A binder at this site on the glycine cleavage system H protein of Phenylobacterium zucineum must accommodate mixed chemistry: acidic and nonpolar side chains lie close together on strands, next to a loop that carries a lysine. The binder is a nanobody, numbered sequentially along its chain rather than by an antibody convention. All structures and outcomes described here come from computation, and none has been measured.

Target: MRFTKDHEWVALDGDVATIGITAHAAEQLGDVVFVEVPEVGRQVKAGDAFAVVESVKAASDVYAPVTGEVVEANEALSGAPETVNAEPEAGGWFAKVRVADPAELDGLMDKAAYDAFVANS

Starting nanobody: DVQLVESGGGSVQAGGSLRLSCAASGKISDIKAMGWFRQAPGKEREGVAAGSAGFRVAYYADSVKGRFTVSLDNAENTVYLQMNSLKPEDTALYYCAARVTRSGEYPDPEEYDYWGQGTQVTVSS

Initially, the binder's CDR2 meets target V33, F34, E54, V56 and K57, while its CDR3 contacts target V52, D61 and the stretch from V56 to A59. Each variant is built on and compared with the incumbent, the best design so far. Substitutions always refer to the binder.

The first variant is R102L+G104I, in CDR3. R102 lies against target V52 and forms a salt bridge with target D61, while G104 shares a backbone hydrogen bond with target A59. The predicted hold on the target is far weaker, and no reliable binding mode emerges. Lost charge pairing and crowding at the glycine are both plausible causes.

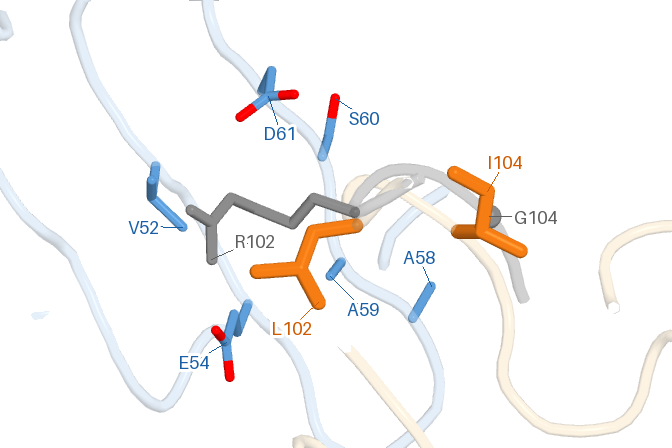
R102L+G104I overlaid on the earlier pose near target V52, A59 and D61, with old side chains gray, new ones orange and target residues blue. Only one of the repeated predictions is pictured each time, with dashes for its possible hydrogen bonds; the text follows the consensus of the predictions, so the two can differ.

R56L+Y106I alters both loops. R56 contacts target F34 and pairs with target E54; Y106 covers target V56 through A59 and bonds backbone to backbone with target K57. This variant is predicted to be a much worse binder, with no dependable placement. It gives up a salt bridge and a broad ring together, so neither can be singled out.

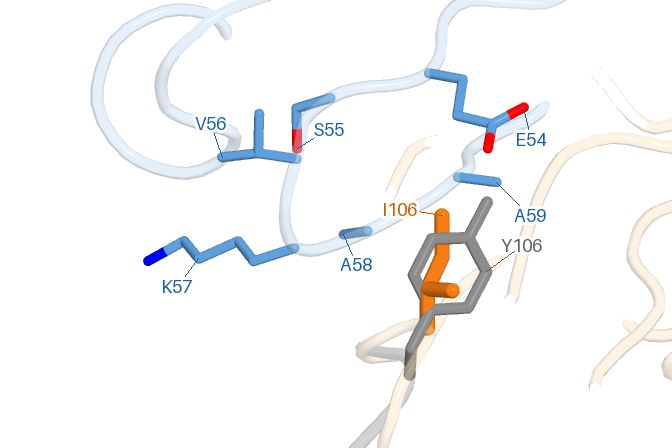
Y106I beside target residues E54 through A59.

G104L changes only the glycine bonded to target A59. It makes computed binding far weaker and leaves the pose uncertain. Leucine retains the backbone groups for that bond, which suggests that a side chain either does not fit or disfavors the required loop conformation.

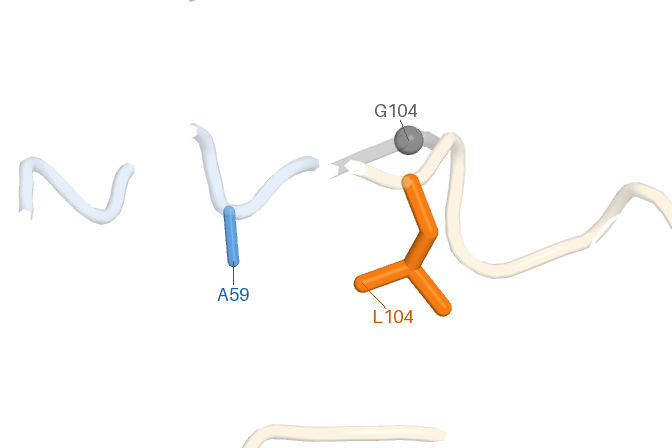
G104L beside target A59.

R102K+S103R replaces the arginine paired with target D61 and the serine that hydrogen-bonds to that residue's backbone. The modelled hold is much weaker, and the complex is poorly defined. Positive charge alone is apparently insufficient: lysine may not reproduce arginine's geometry, or the new arginine may be too large.

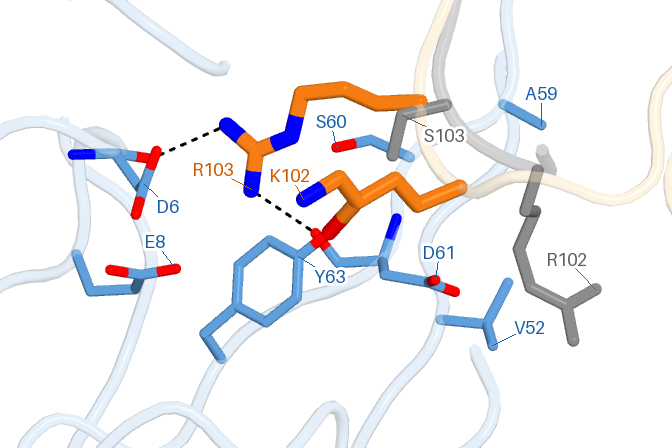
R102K+S103R near target V52, S60, D61 and Y63.

S103T+Y106H modifies the same serine and the tyrosine covering target V56 through A59. The variant is expected to bind far worse than the incumbent and has no trustworthy pose. Histidine's smaller, more polar ring may cover this stretch poorly, although the effect of threonine is not separated.

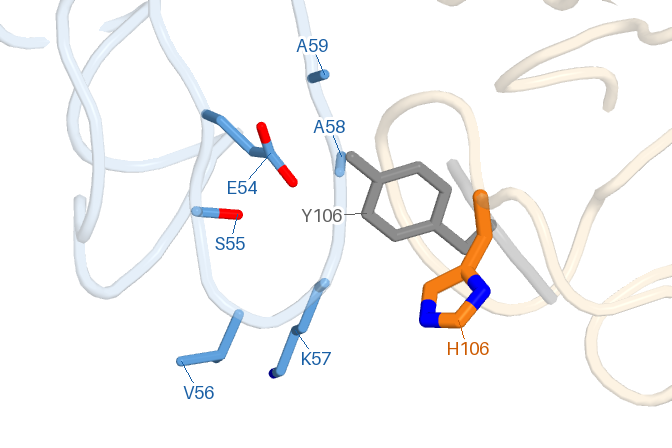
Y106H beside target residues E54 through A59.

V57F enlarges a CDR2 valine that touches target V33, E54 and V56. It makes predicted binding stronger and becomes the incumbent. Of those partners, F57 keeps only V33, while binder Y106 now hydrogen-bonds to target E54. A ring may suit the nonpolar valine better, but the contacts do not clearly explain the gain.

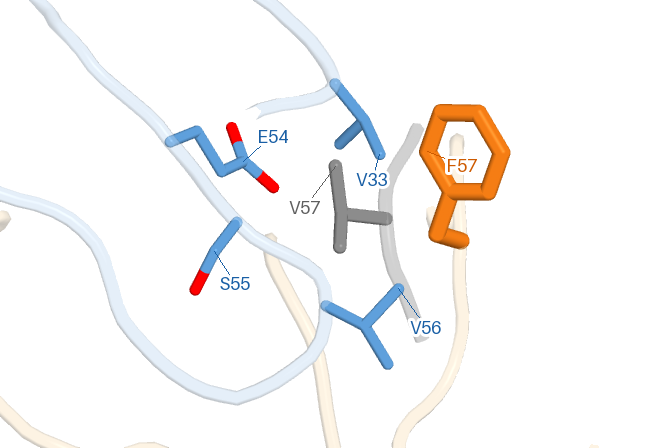
V57F near target V33, E54 and V56.

K32Y replaces a CDR1 lysine that has no persistent contact with the target. The computed hold is weaker. Y32 has no lasting contact either, suggesting an indirect effect. Binder R102 gains a salt bridge to target E36 and binder S103 a hydrogen bond to target D61, but packing is lost between binder R56 and target F34 and between binder R102 and target D61.

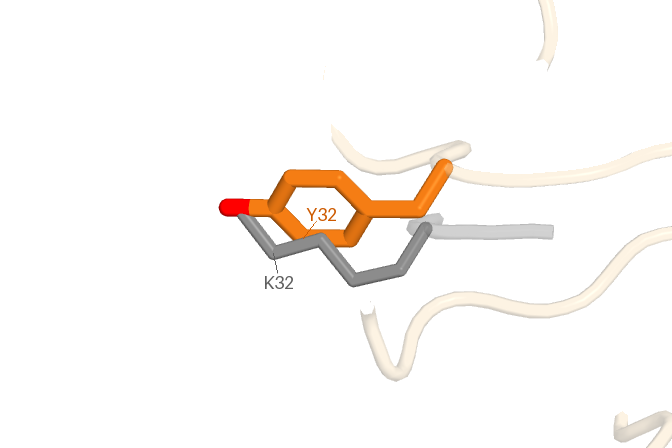
K32Y, with no target residue near enough to be drawn.

K32Y+Y106I combines that substitution with replacement of the tyrosine, which now contacts target E54 and V56 through A58. The variant is predicted to be a far worse binder, and its position is unresolved. The drop exceeds that for K32Y alone, pointing toward the isoleucine.

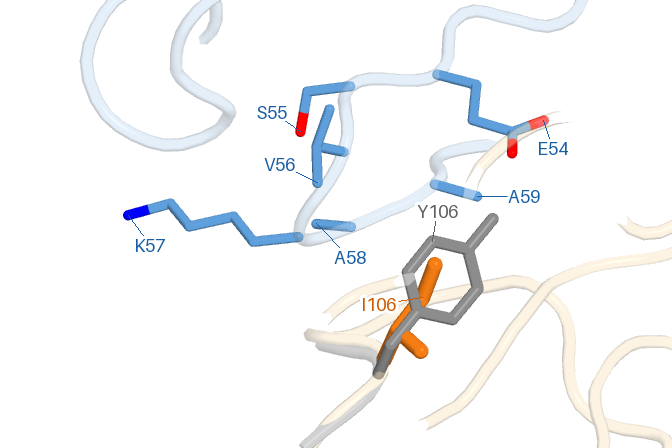
Y106I overlaid on the earlier pose beside target E54 through A59.

Y106I alone replaces the same ring, along with the hydroxyl that bonds to target E54. It makes modelled binding far weaker, again without a credible pose. This substitution therefore suffices for the loss, probably because a short, branched side chain cannot cover the target loop as a flat ring does.

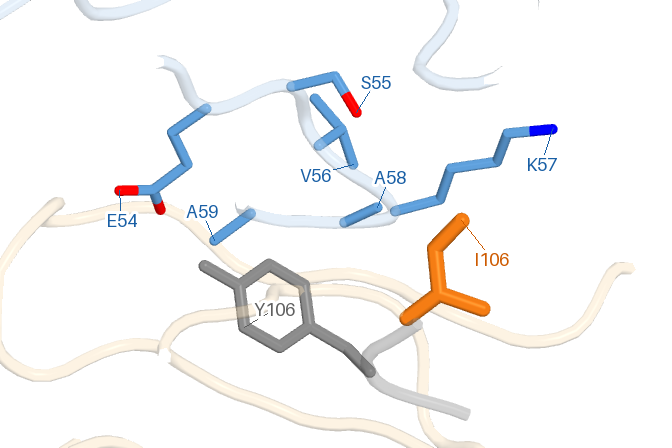
The single substitution Y106I overlaid on the earlier pose near target V56, K57 and A58.

R56K+R102Y replaces the arginines paired with target E54 and D61. The predicted hold is much weaker. K56 makes no stable contact, and Y102 rests on target V52 and A59. Binder S103 gains a hydrogen bond to target D61, while binder Y59 leaves target K57. The disappearance of both salt bridges is the likely cost, though their shares are unknown.

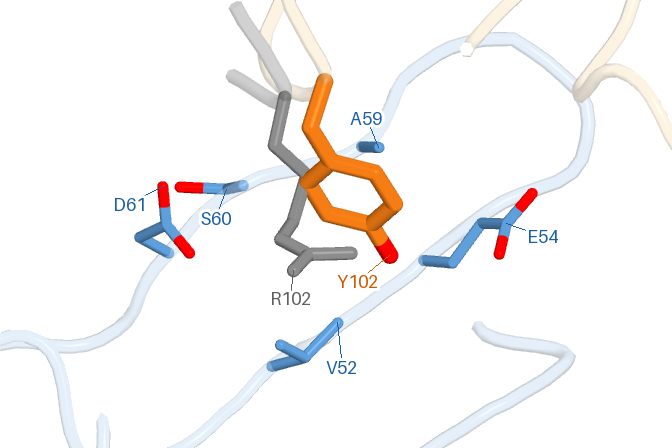
R102Y near target V52, A59 and D61.

E105W+Y106F changes a CDR3 glutamate that only grazes target K57 and A58, and the tyrosine bonded to target E54. The variant is predicted to be a better binder and becomes the incumbent. W105 packs against target K57 and A58. F106 lacks the bond to E54 but covers target V56 through A59 and keeps the backbone bond to K57. Added nonpolar surface against alanine and the hydrocarbon portion of lysine may account for the gain, which belongs to the pair.

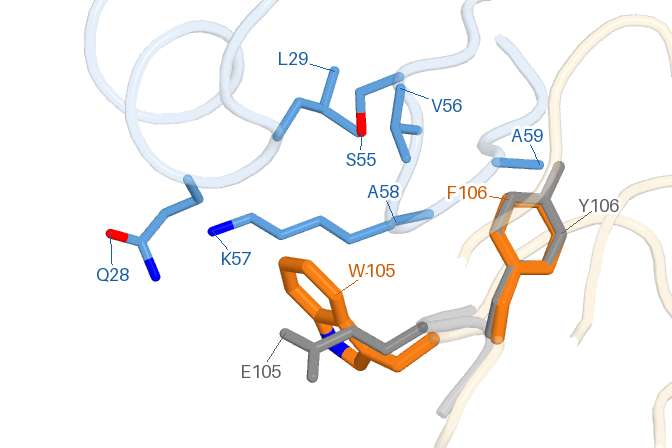
E105W+Y106F near target Q28, L29 and V56 through A59.

S103R+G104A enlarges the residues bonded to the backbone of target D61 and A59. It makes computed binding far weaker, with no well-defined complex. Both changes add bulk where the chains approach closely, and either could be responsible.

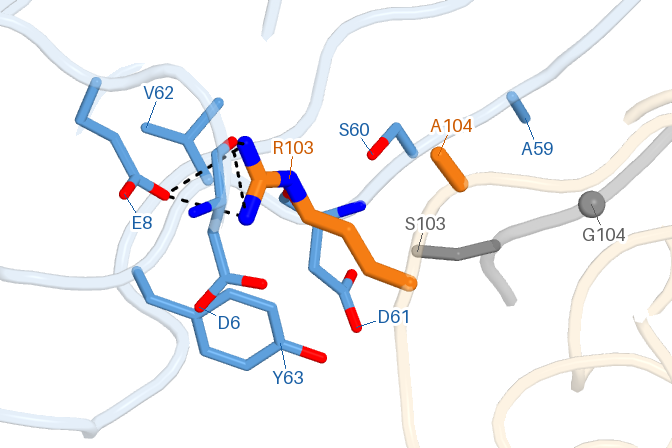
S103R+G104A near target A59, S60, D61 and Y63.

R56W+G104W puts tryptophan in place of the arginine at target F34 and E54 and the glycine at target A59. The expected hold is far weaker, and no reliable pose is found. The result agrees with a lack of room at binder position 104, although a salt bridge is also removed.

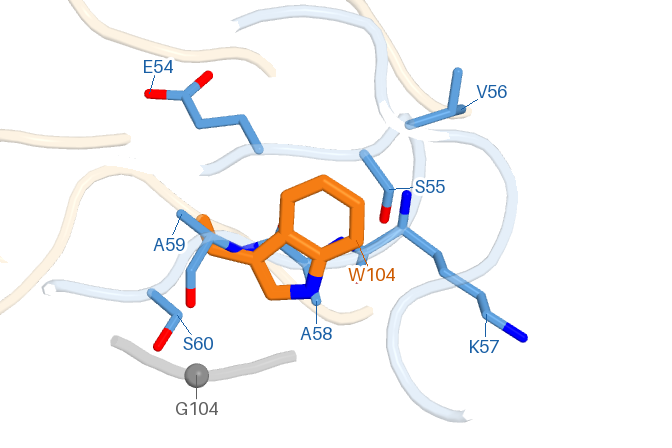
G104W overlaid on the earlier pose near target E54 through S60.

F57Y+S103T adds a hydroxyl to the ring on target V33 and a methyl to the serine bonded to target D61. The variant is modelled as a better binder and is carried forward. Y57 stays on V33, while T103 keeps the bond to the D61 backbone and adds packing against target S60. That contact may contribute, but neither substitution is isolated. Threonine's acceptance here suggests that histidine was the liability in S103T+Y106H.

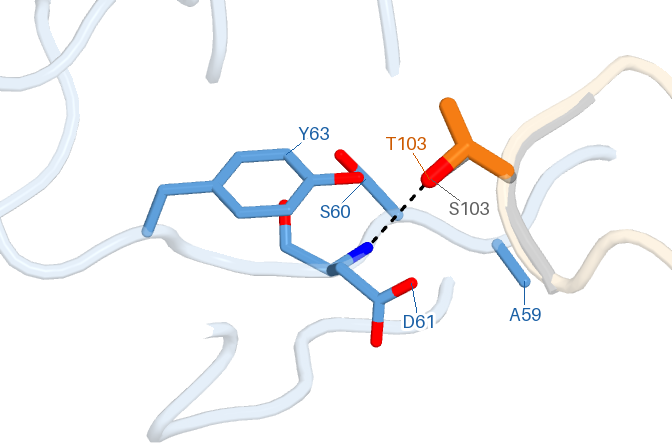
S103T near target S60, D61 and Y63.

K32Y is applied to this new incumbent, in which the lysine still lacks a lasting target contact. It makes predicted binding weaker. Y32 now touches target A59 and hydrogen-bonds to target E54, and binder T103 gains a hydrogen bond to target D61, but binder R56 loses its salt bridge to E54. In both backgrounds, then, this tyrosine disturbs a contact of R56, which may outweigh the additions.

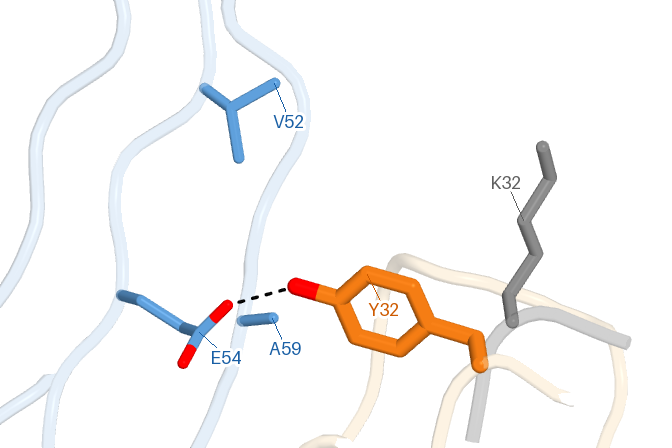
K32Y near target V52, E54 and A59.

K32Y+F106I also replaces the phenylalanine covering target V56 through A59. The computed hold is far weaker, and the binder has no settled placement. This matches every other variant carrying I106 and suggests that W105 cannot compensate for the missing ring.

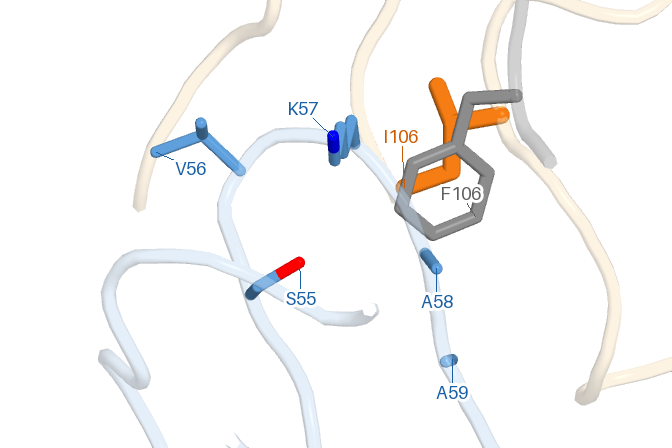
F106I beside target S55 through A59.

T103P+F106Y replaces the threonine at target S60 and D61 and restores tyrosine over the target loop. The variant is predicted to bind much worse, with no convincing pose. Since earlier incumbents accommodated Y106, proline is the likelier cause: it has neither a hydroxyl nor a backbone NH, and it constrains the loop.

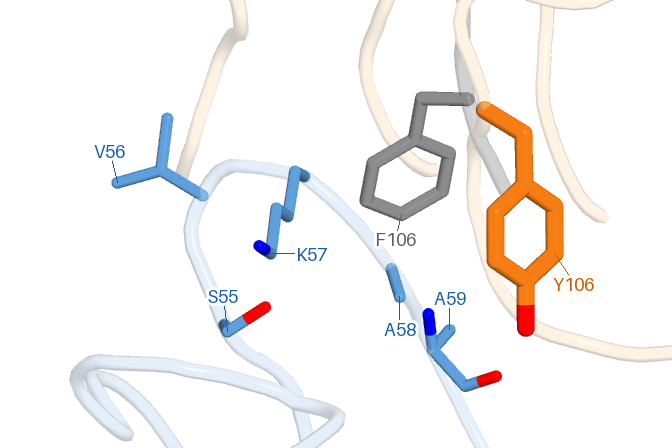
F106Y overlaid on the earlier pose beside target S55 through A59.

The best design overall carries V57Y+S103T+E105W+Y106F. It is predicted to bind far better than the starting nanobody, with a confidently modelled interface that also includes a hydrogen bond from binder S52 to target E54.

Final nanobody: DVQLVESGGGSVQAGGSLRLSCAASGKISDIKAMGWFRQAPGKEREGVAAGSAGFRYAYYADSVKGRFTVSLDNAENTVYLQMNSLKPEDTALYYCAARVTRTGWFPDPEEYDYWGQGTQVTVSS

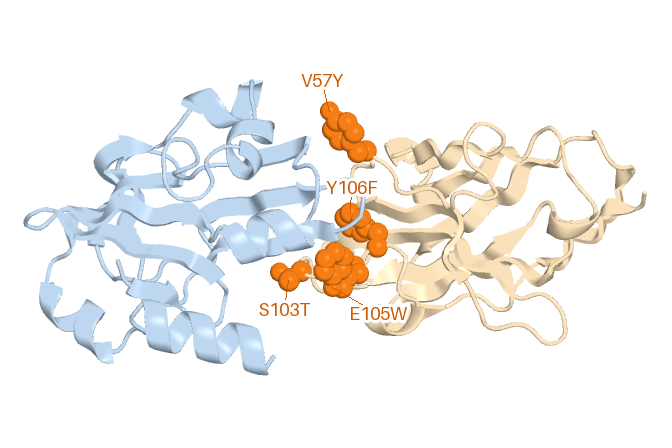
The final complex, with the target pale blue, the binder pale orange and the side chains that differ from the start as orange spheres.

For this target, the predictions favor a CDR3 that follows the backbone closely, with glycine at binder position 104 against target A59 and a small hydroxyl side chain at 103, threonine in the best design, near target S60 and D61. They favor aromatic side chains over the nonpolar surfaces: tryptophan at binder position 105 together with phenylalanine at 106 on target V56 through A59, and phenylalanine or tyrosine at 57 on target V33. Binder R56 and R102, paired with target E54 and D61, appear worth keeping, although neither is replaced alone. The predictions disfavor bulk at binder position 104, isoleucine at 106 and tyrosine at 32, and, less certainly, histidine at 106 and arginine or proline at 103.